# Mutating a minibinder against a Conexibacter arvalis protein

The target is a putative nucleic acid-binding protein from Conexibacter arvalis, possibly just one domain of it.

Target sequence: MDTTVFIYLARGQERAQRFLPYVEGRRVVLSFVSVAELWRGAYAQQYGVARRRRLESDIAGTVVVQPTEDLAHEWARLSNEARGMSPGHALGQKAQAHDAWIAATARLYKLPLLTEDSDFAGMPGLSLLLDDPVR

Starting sequence of the 78-residue binder: MSAEERFRELLRDLYGRGVRAPEALLLPSGFLRVYLFFEDGTVISQAFPAREFSEEDLRRAVRVGRRLFRDYRRYFRR

A model of the two together, with the target as the first chain:
Amino acid sequence: MDTTVFIYLARGQERAQRFLPYVEGRRVVLSFVSVAELWRGAYAQQYGVARRRRLESDIAGTVVVQPTEDLAHEWARLSNEARGMSPGHALGQKAQAHDAWIAATARLYKLPLLTEDSDFAGMPGLSLLLDDPVR
Amino acid sequence: MSAEERFRELLRDLYGRGVRAPEALLLPSGFLRVYLFFEDGTVISQAFPAREFSEEDLRRAVRVGRRLFRDYRRYFRR
């Protein structure tokens, strides 16, 4: 049975090599926000036709979780929980709203989250793949 | 057989896996984007090359959605 992986896809793609041991043999799941971030990067870097088609193909190879009312509720709960922690957690900050969506998706569906972003560390209910030894 | 005909053949089976109202959209790029709506409100999608789309590709997407559907129901049934 395939293991599902939730990949954080921020700007800067030089880290793809580091993620290979965690992704091989697993099914990639993206949030709609991750798809939006990928396209935001593509437009900012002014991708040509060939690069845009490659990005579309890479996204097509994944399962995309669509926004839903339940995810909006989970985002709201997670965001308020993060703000109420002592000290407050980064995922509760307005500037981190997109990361909070990714976290909410991972938490609602109990998906492992692959990211190098320290903003996710210490949030209750998240499983971070990079916290485990590479096998 | 066309991608739409293969999709129709799977429709009966999809309803038996907690999927409601599945939809497919042929995109200008030549991809067939399939949306799977689950009984708990979960929605996922995946795009397949329409000329290379297989029954097993769709079943794998359904399996991912069912994994999410099951966990969501258990979490909120209380």

The site centers on the target strand from Val63 to Val65, with neighboring loops and the helices bearing Glu56, Ala60, Asp70 and Tyr109. All structures and binding changes here come from computation, and none was checked by experiment. Each variant mutates the binder and is compared with the best design so far.

## Ser45Pro + Tyr72Gln

What do proline in the third strand and glutamine in a loop do?

Computed binding goes down sharply, and no reliable pose emerges. Ser45 pairs its backbone with target Val64 and hydrogen-bonds to target Gln66, while Tyr72 has no steady partner. Proline lacks a backbone NH, so it may break the strand pairing.

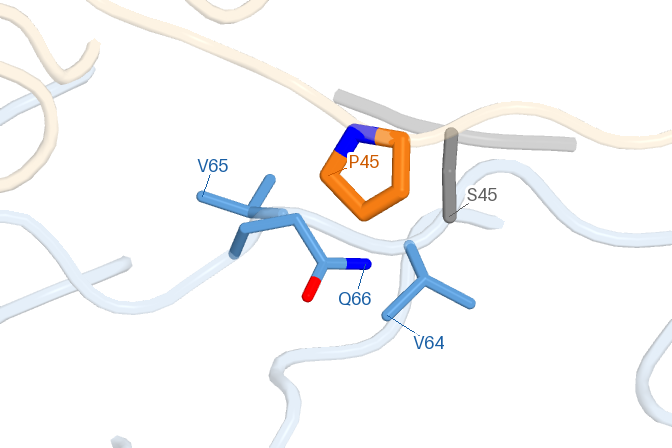
Ser45Pro on the earlier pose near target Val64 and Gln66, with the old side chain gray, the new one orange and target residues blue. In every panel, a dashed line is a polar contact in that particular model; some don't hold up in repeat predictions, and the text doesn't count them.

## Tyr35Trp + Asp40Glu + Gln46Lys

How do two strand mutations and a longer loop acid fare?

They rank far lower, with the binder's placement uncertain. Originally, Gln46 rests against target Thr62, while Tyr35 and Asp40 graze target Gln66 and Asp70. Added bulk or charge may fit poorly, but the effects cannot be separated.

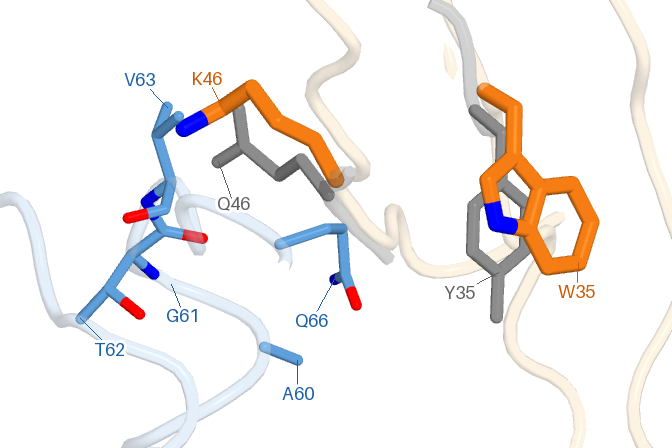
Gln46Lys and Tyr35Trp on the earlier pose, with target Thr62 and Gln66.

## Ile44Val + Tyr72Phe

What if the third strand loses a methyl group and a loop loses a hydroxyl?

This is expected to hurt binding, and the model settles on no pose. Ile44 covers target Val63 and Val65, which the shorter valine may reach less well. The lost hydroxyl could also matter.

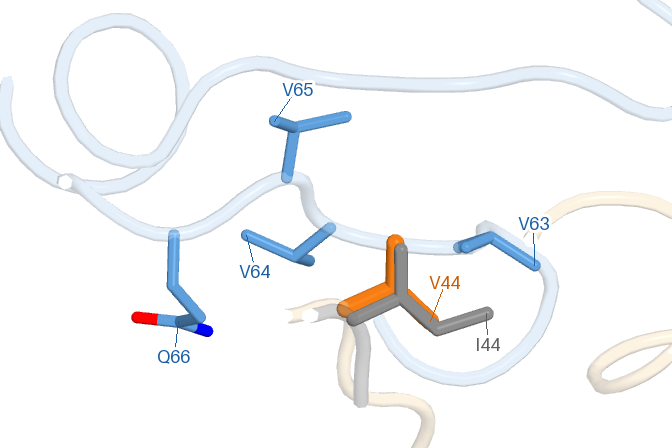
Ile44Val beside target Val63 and Val65.

## Pro22Ala

Does replacing a first-strand proline matter?

It is predicted to improve binding and is carried forward. Neither residue steadily touches the target, so the effect is probably indirect. Alanine may relax the strand, and binder Arg60 draws back from the like-charged target Arg27.

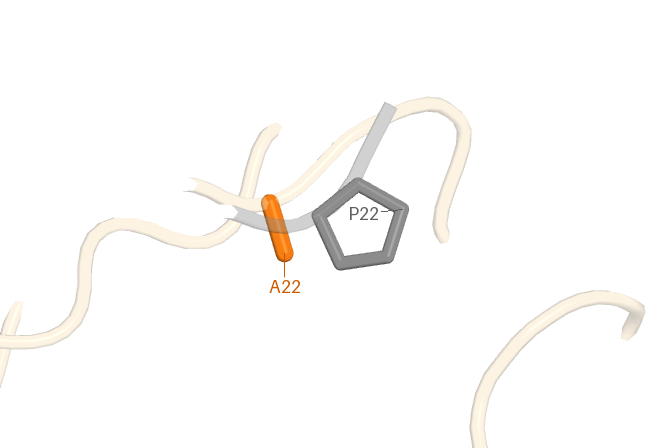
Pro22Ala, with no target residue close enough to draw.

## Glu39Asp + Asp40Glu + Asp71Val

What comes of altering three acidic residues together?

The variant is much less likely to bind, by the model. Position 39 stays off the target, and position 40 still skims target Asp70. Val71 loses the aspartate's light touch on target Tyr109 and Lys110, and binder Arg60 returns to target Arg27, possibly adding repulsion.

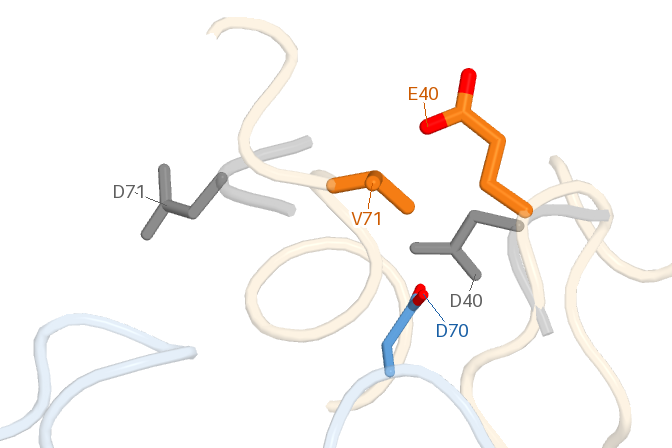
Asp71Val and Asp40Glu with target Asp70, the old binder laid onto the new pose.

## Ile44Trp + Ala47Ser

How does the third strand respond to a large ring and a small polar residue?

Computed binding falls steeply, leaving no dependable pose. Tryptophan may crowd the spot where Ile44 meets target Val63 and Val65. Serine also brings a hydroxyl to Ala47's nonpolar contact with target Ala60.

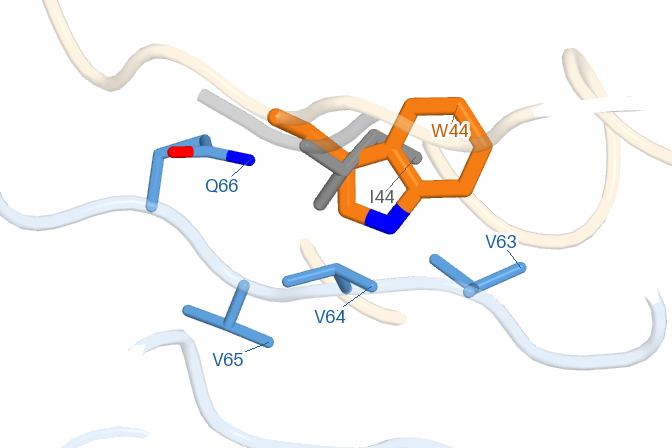
Ile44Trp on the earlier pose, near target Val63 and Val65.

## Arg33Tyr + Val43Ile

What happens with these replacements in the second and third strands?

The pair ranks lower. Tyr33 gives up the arginine's marginal contact with target Ile59 and Val64. Ile43 keeps the valine's backbone bond to target Gln66 and its packing on target Gln66 and Thr68. These small differences leave the decline largely unexplained.

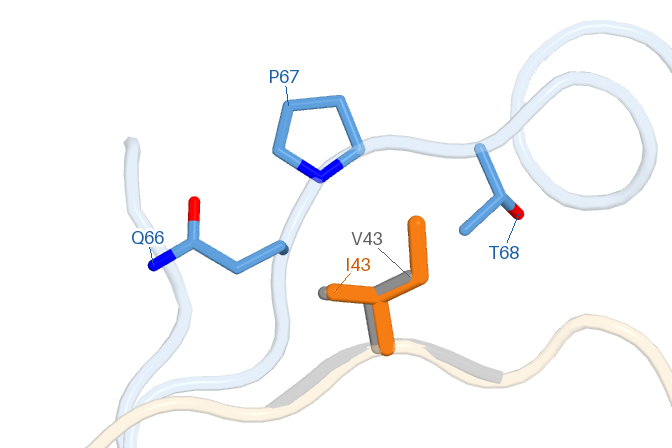
Val43Ile beside target Gln66 and Thr68.

## Asp40Glu

What does lengthening this loop acid do by itself?

It is predicted to impair binding. Both side chains only brush target Asp70. The longer one might feel more repulsion, but the contacts show no difference.

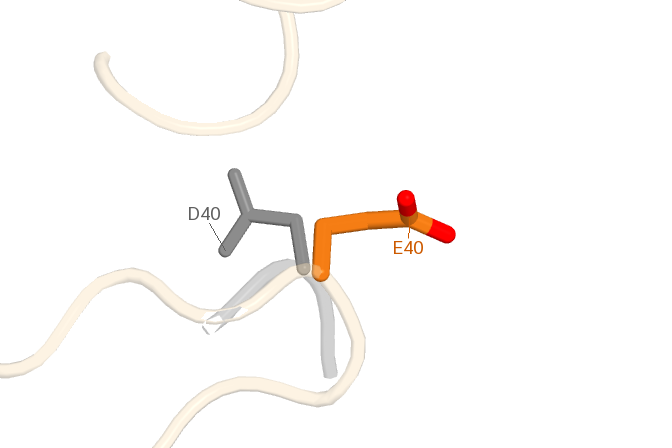
Asp40Glu, with no target residue in drawing range.

## Arg51Pro

How does proline fare in the loop after the third strand?

It is expected to hurt considerably. Neither residue has a steady target partner, although binder Arg60 now leans on target Arg27. Proline may distort the loop and shift the following helix.

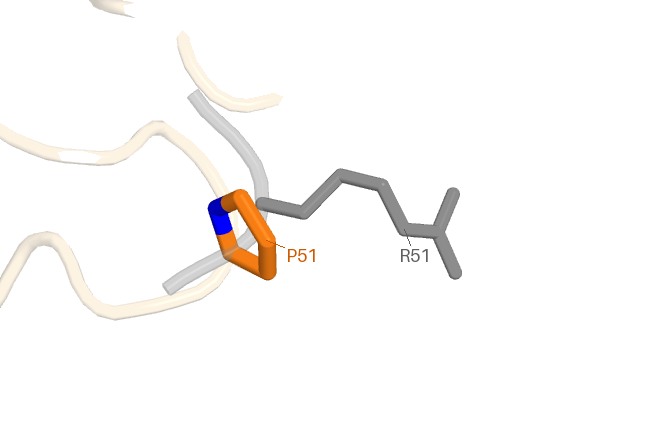
Arg51Pro, with no target residue near enough to show.

## Gln46Leu + Ala47Met + Arg67Asp

What about two hydrophobic strand residues and a charge reversal in the second helix?

Together they rank much lower. Leu46 trades glutamine's hydrogen bond to the target Ala60 backbone and its contact with target Thr62 for packing on target Val63. Met47 still meets target Ala60. Asp67 loses arginine's bonds to the backbone of target Tyr109 and Lys110. Losing polar anchors in both places may explain the drop.

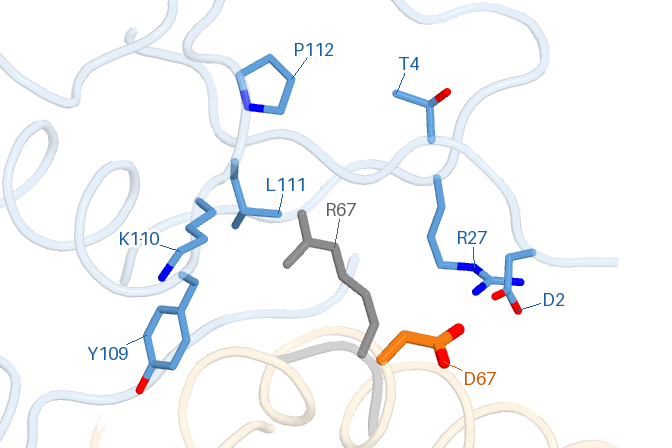
Arg67Asp with target Asp2, Thr4, Tyr109 and Lys110.

## Arg60Phe

What if an aromatic ring replaces this second-helix arginine?

Computed binding drops a long way. Phe60 packs against target Arg27, which Arg60 hardly reaches. Removing a like charge is evidently not enough, and pressing any large side chain here may be unfavorable.

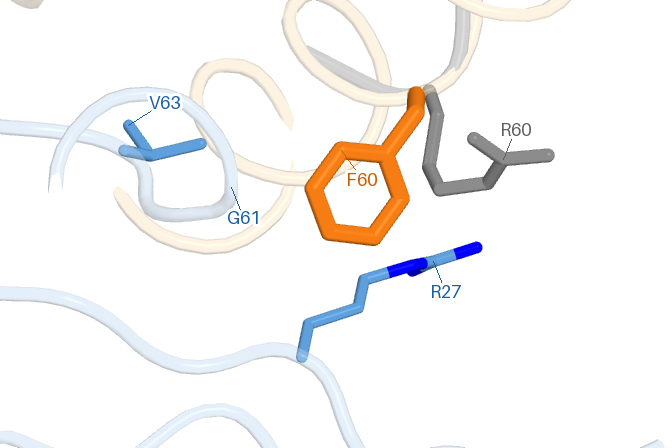
Arg60Phe near target Arg27 and Val63.

## Asp40Glu + Val43Ala + Tyr72Lys

How does the longer acid do alongside a smaller strand residue and a loop lysine?

The variant is more likely to bind, by the model, and all three mutations are kept. Tyr72, which by now hydrogen-bonds to target Asp70, gives way to a lysine that forms a salt bridge there and packs on target Leu108 and Tyr109. Ala43 releases target Thr68 but keeps its backbone bond to target Gln66. Glu40 still only grazes target Asp70. Since Asp40Glu alone ranks lower, the gain probably comes from one or both of the others.

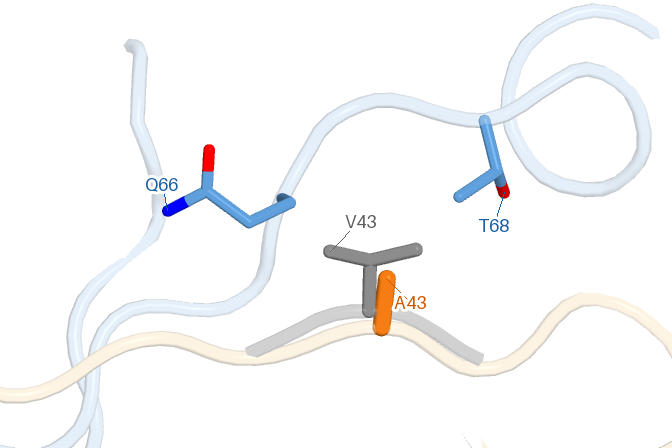
Val43Ala beside target Gln66 and Thr68.

## Ser29Gly + Leu68Asp

What follows from glycine in a loop and aspartate in the second helix?

Binding is predicted to suffer badly, and no pose is convincing. Glycine removes the hydroxyl that bonds to target Glu56. Aspartate puts a charge where Leu68 nestles against target Tyr109 and Leu111, likely a poor match for that nonpolar patch.

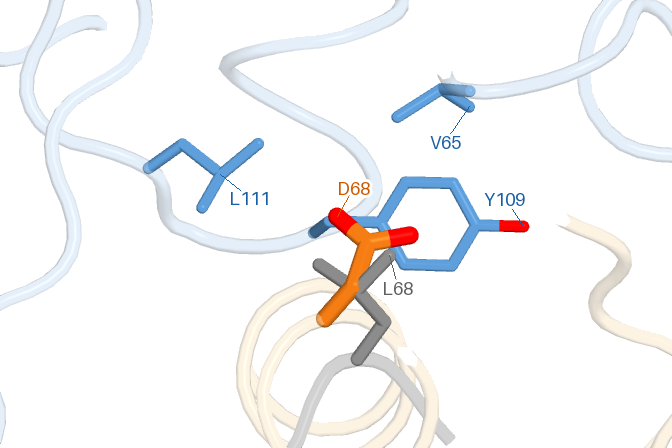
Leu68Asp on the earlier pose, with target Tyr109 and Leu111.

## Arg67Glu + Lys72Tyr

What if the helix charge is reversed and the loop tyrosine restored?

Computed binding goes down. Glu67 exchanges backbone bonds with target Tyr109 and Lys110 for a salt bridge to target Arg27. Tyr72 offers target Asp70 a hydrogen bond in place of a salt bridge, and binder Gln46 loses its hold on target Ala60 and Thr62. Any of these could contribute.

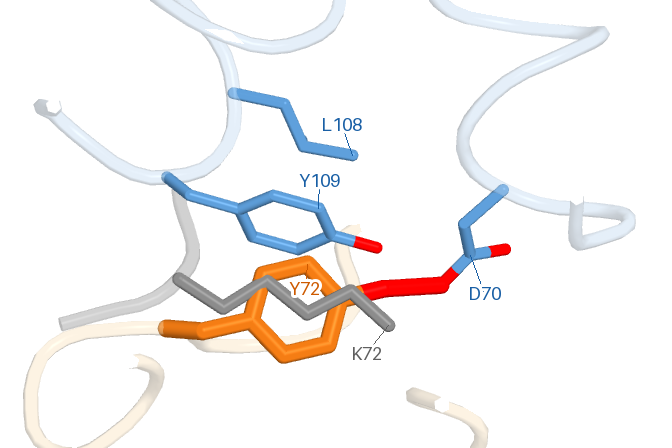
Lys72Tyr with target Asp70, Leu108 and Tyr109.

## Ala3Pro + Ala47Leu

How do proline near the N-terminus and leucine in the third strand fare?

They rank higher, and both are carried forward. Leu47 extends alanine's contact with target Ala60 to target Glu56, while binder Arg67 gains a hydrogen bond to target Thr4. Position 3 stays off the target, making leucine's added packing the likelier, though unproven, cause.

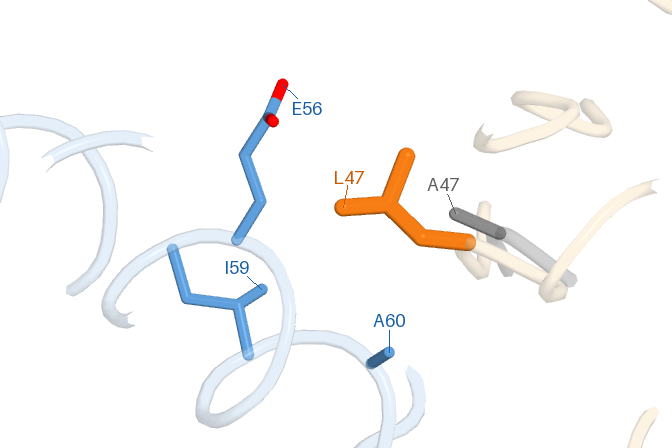
Ala47Leu near target Glu56, Ile59 and Ala60.

## Glu40Pro + Ala43Leu + Ile44Val

What do a loop proline and two resized strand residues do?

They are expected to hurt greatly, and the pose becomes unreliable. Ala43 pairs with the target Gln66 backbone, Ile44 packs on target Val63, and Glu40 skims target Asp70. A stiffer turn or altered packing could upset the strand pairing.

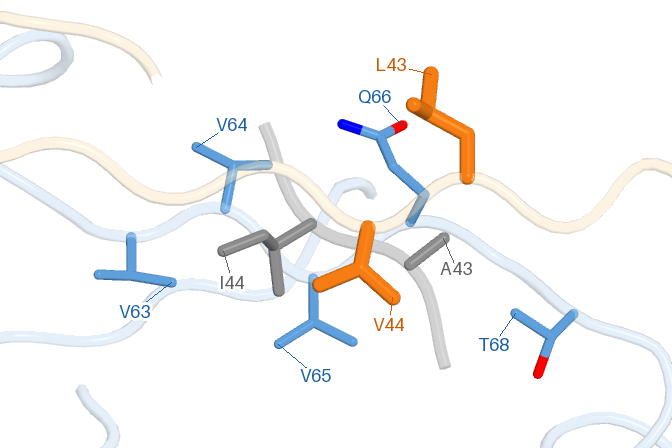
Ala43Leu and Ile44Val along target Val63 to Gln66.

## Val64Ala + Arg67Glu

What if the second helix gets both a smaller side chain and a reversed charge?

Computed binding is about unchanged, and the best design so far stays. Ala64 keeps contact with target Arg27 but loses target Val63. Glu67 gives up arginine's links to target Asp2, Thr4, Tyr109 and Lys110 for a salt bridge with target Arg27, which may compensate.

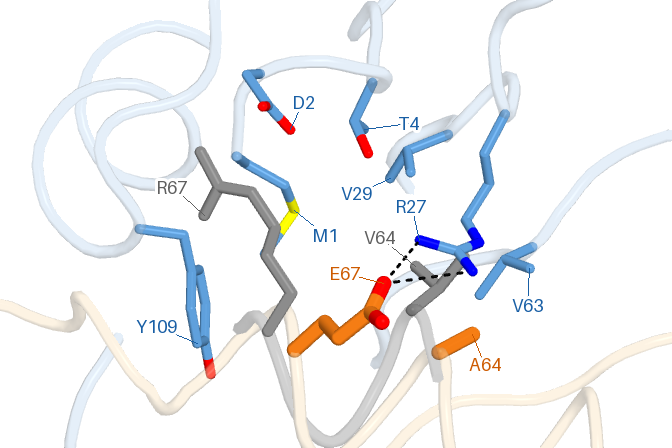
Arg67Glu and Val64Ala with target Asp2, Thr4, Arg27 and Val63.

## Ile44Trp + Lys72Leu + Arg73Leu

How do three hydrophobic replacements in the third strand and a loop fare?

The variant ranks far lower and has no trustworthy pose. Leucines cannot form the salt bridges that Lys72 and Arg73 make with target Asp70 and Glu74. Tryptophan may also be too large against target Val63.

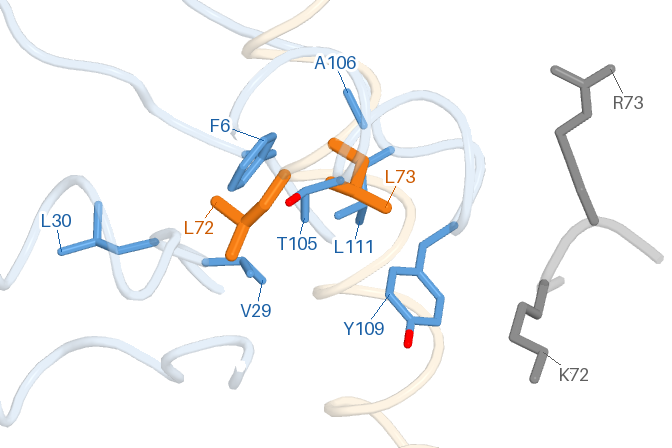
Arg73Leu and Lys72Leu on the earlier pose, with target Tyr109 and Leu111.

## Phe31Gln

What if a second-strand ring becomes a polar amide?

This is predicted to impair binding severely. Phe31 lies across target Glu56, Ser57 and Ala60, whereas glutamine only just reaches target Ala60. Binder Ser29 also loses its bond to target Glu56, suggesting that the ring steadies this end of the interface.

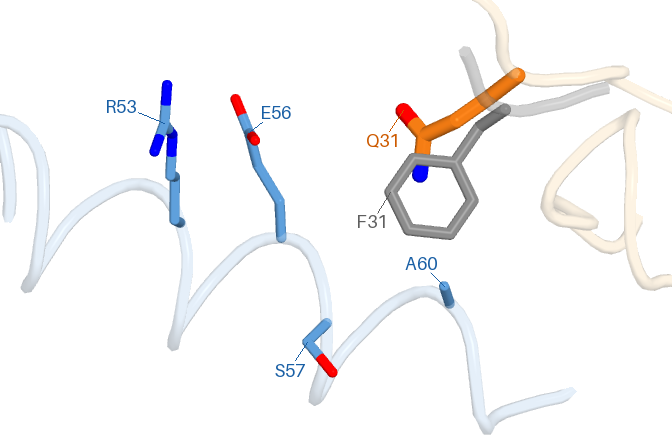
Phe31Gln beside target Glu56, Ser57 and Ala60.

## The resulting design and what the target favors

The best design overall carries Ala3Pro + Pro22Ala + Asp40Glu + Val43Ala + Ala47Leu + Tyr72Lys. It ranks far higher than the start, with a confidently modelled interface.

Final sequence: MSPEERFRELLRDLYGRGVRAAEALLLPSGFLRVYLFFEEGTAISQLFPAREFSEEDLRRAVRVGRRLFRDKRRYFRR

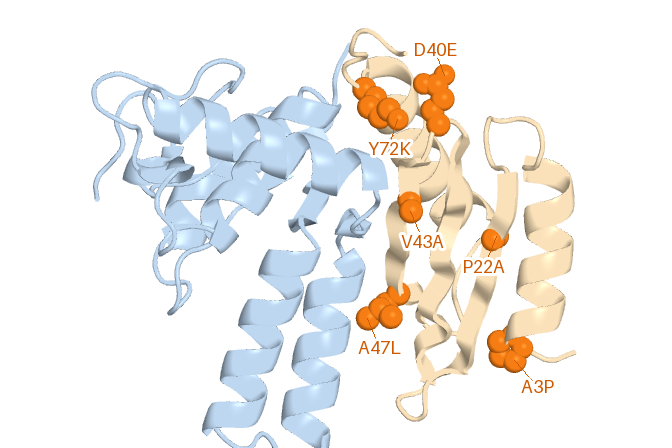
The final complex, with the target pale blue, the binder pale orange and side chains that differ from the start as orange spheres.

The predictions favor a binder strand whose positions 43 and 45 pair with the backbone of target Gln66 and Val64. Alanine suffices at 43, Ile44 covers target Val63, and Gln46 bonds to the backbone of target Ala60 and Thr62. Binder Phe31, tested alone, and probably Leu47 supply useful packing on the helix bearing target Ala60, with binder Ser29 bonding to target Glu56.

At the other end, the predictions favor hydrophobic binder Leu68 against target Tyr109 and Leu111, and basic residues at binder positions 72 and 73 facing target Asp70 and Glu74. Binder position 67 can take arginine or, alongside Ala64, glutamate.

They disfavor Arg51Pro, Arg60Phe, Phe31Gln and Asp40Glu on its own. Proline at 45, valine or tryptophan at 44, and aspartate at 68 also look risky, though each was tried only with other mutations.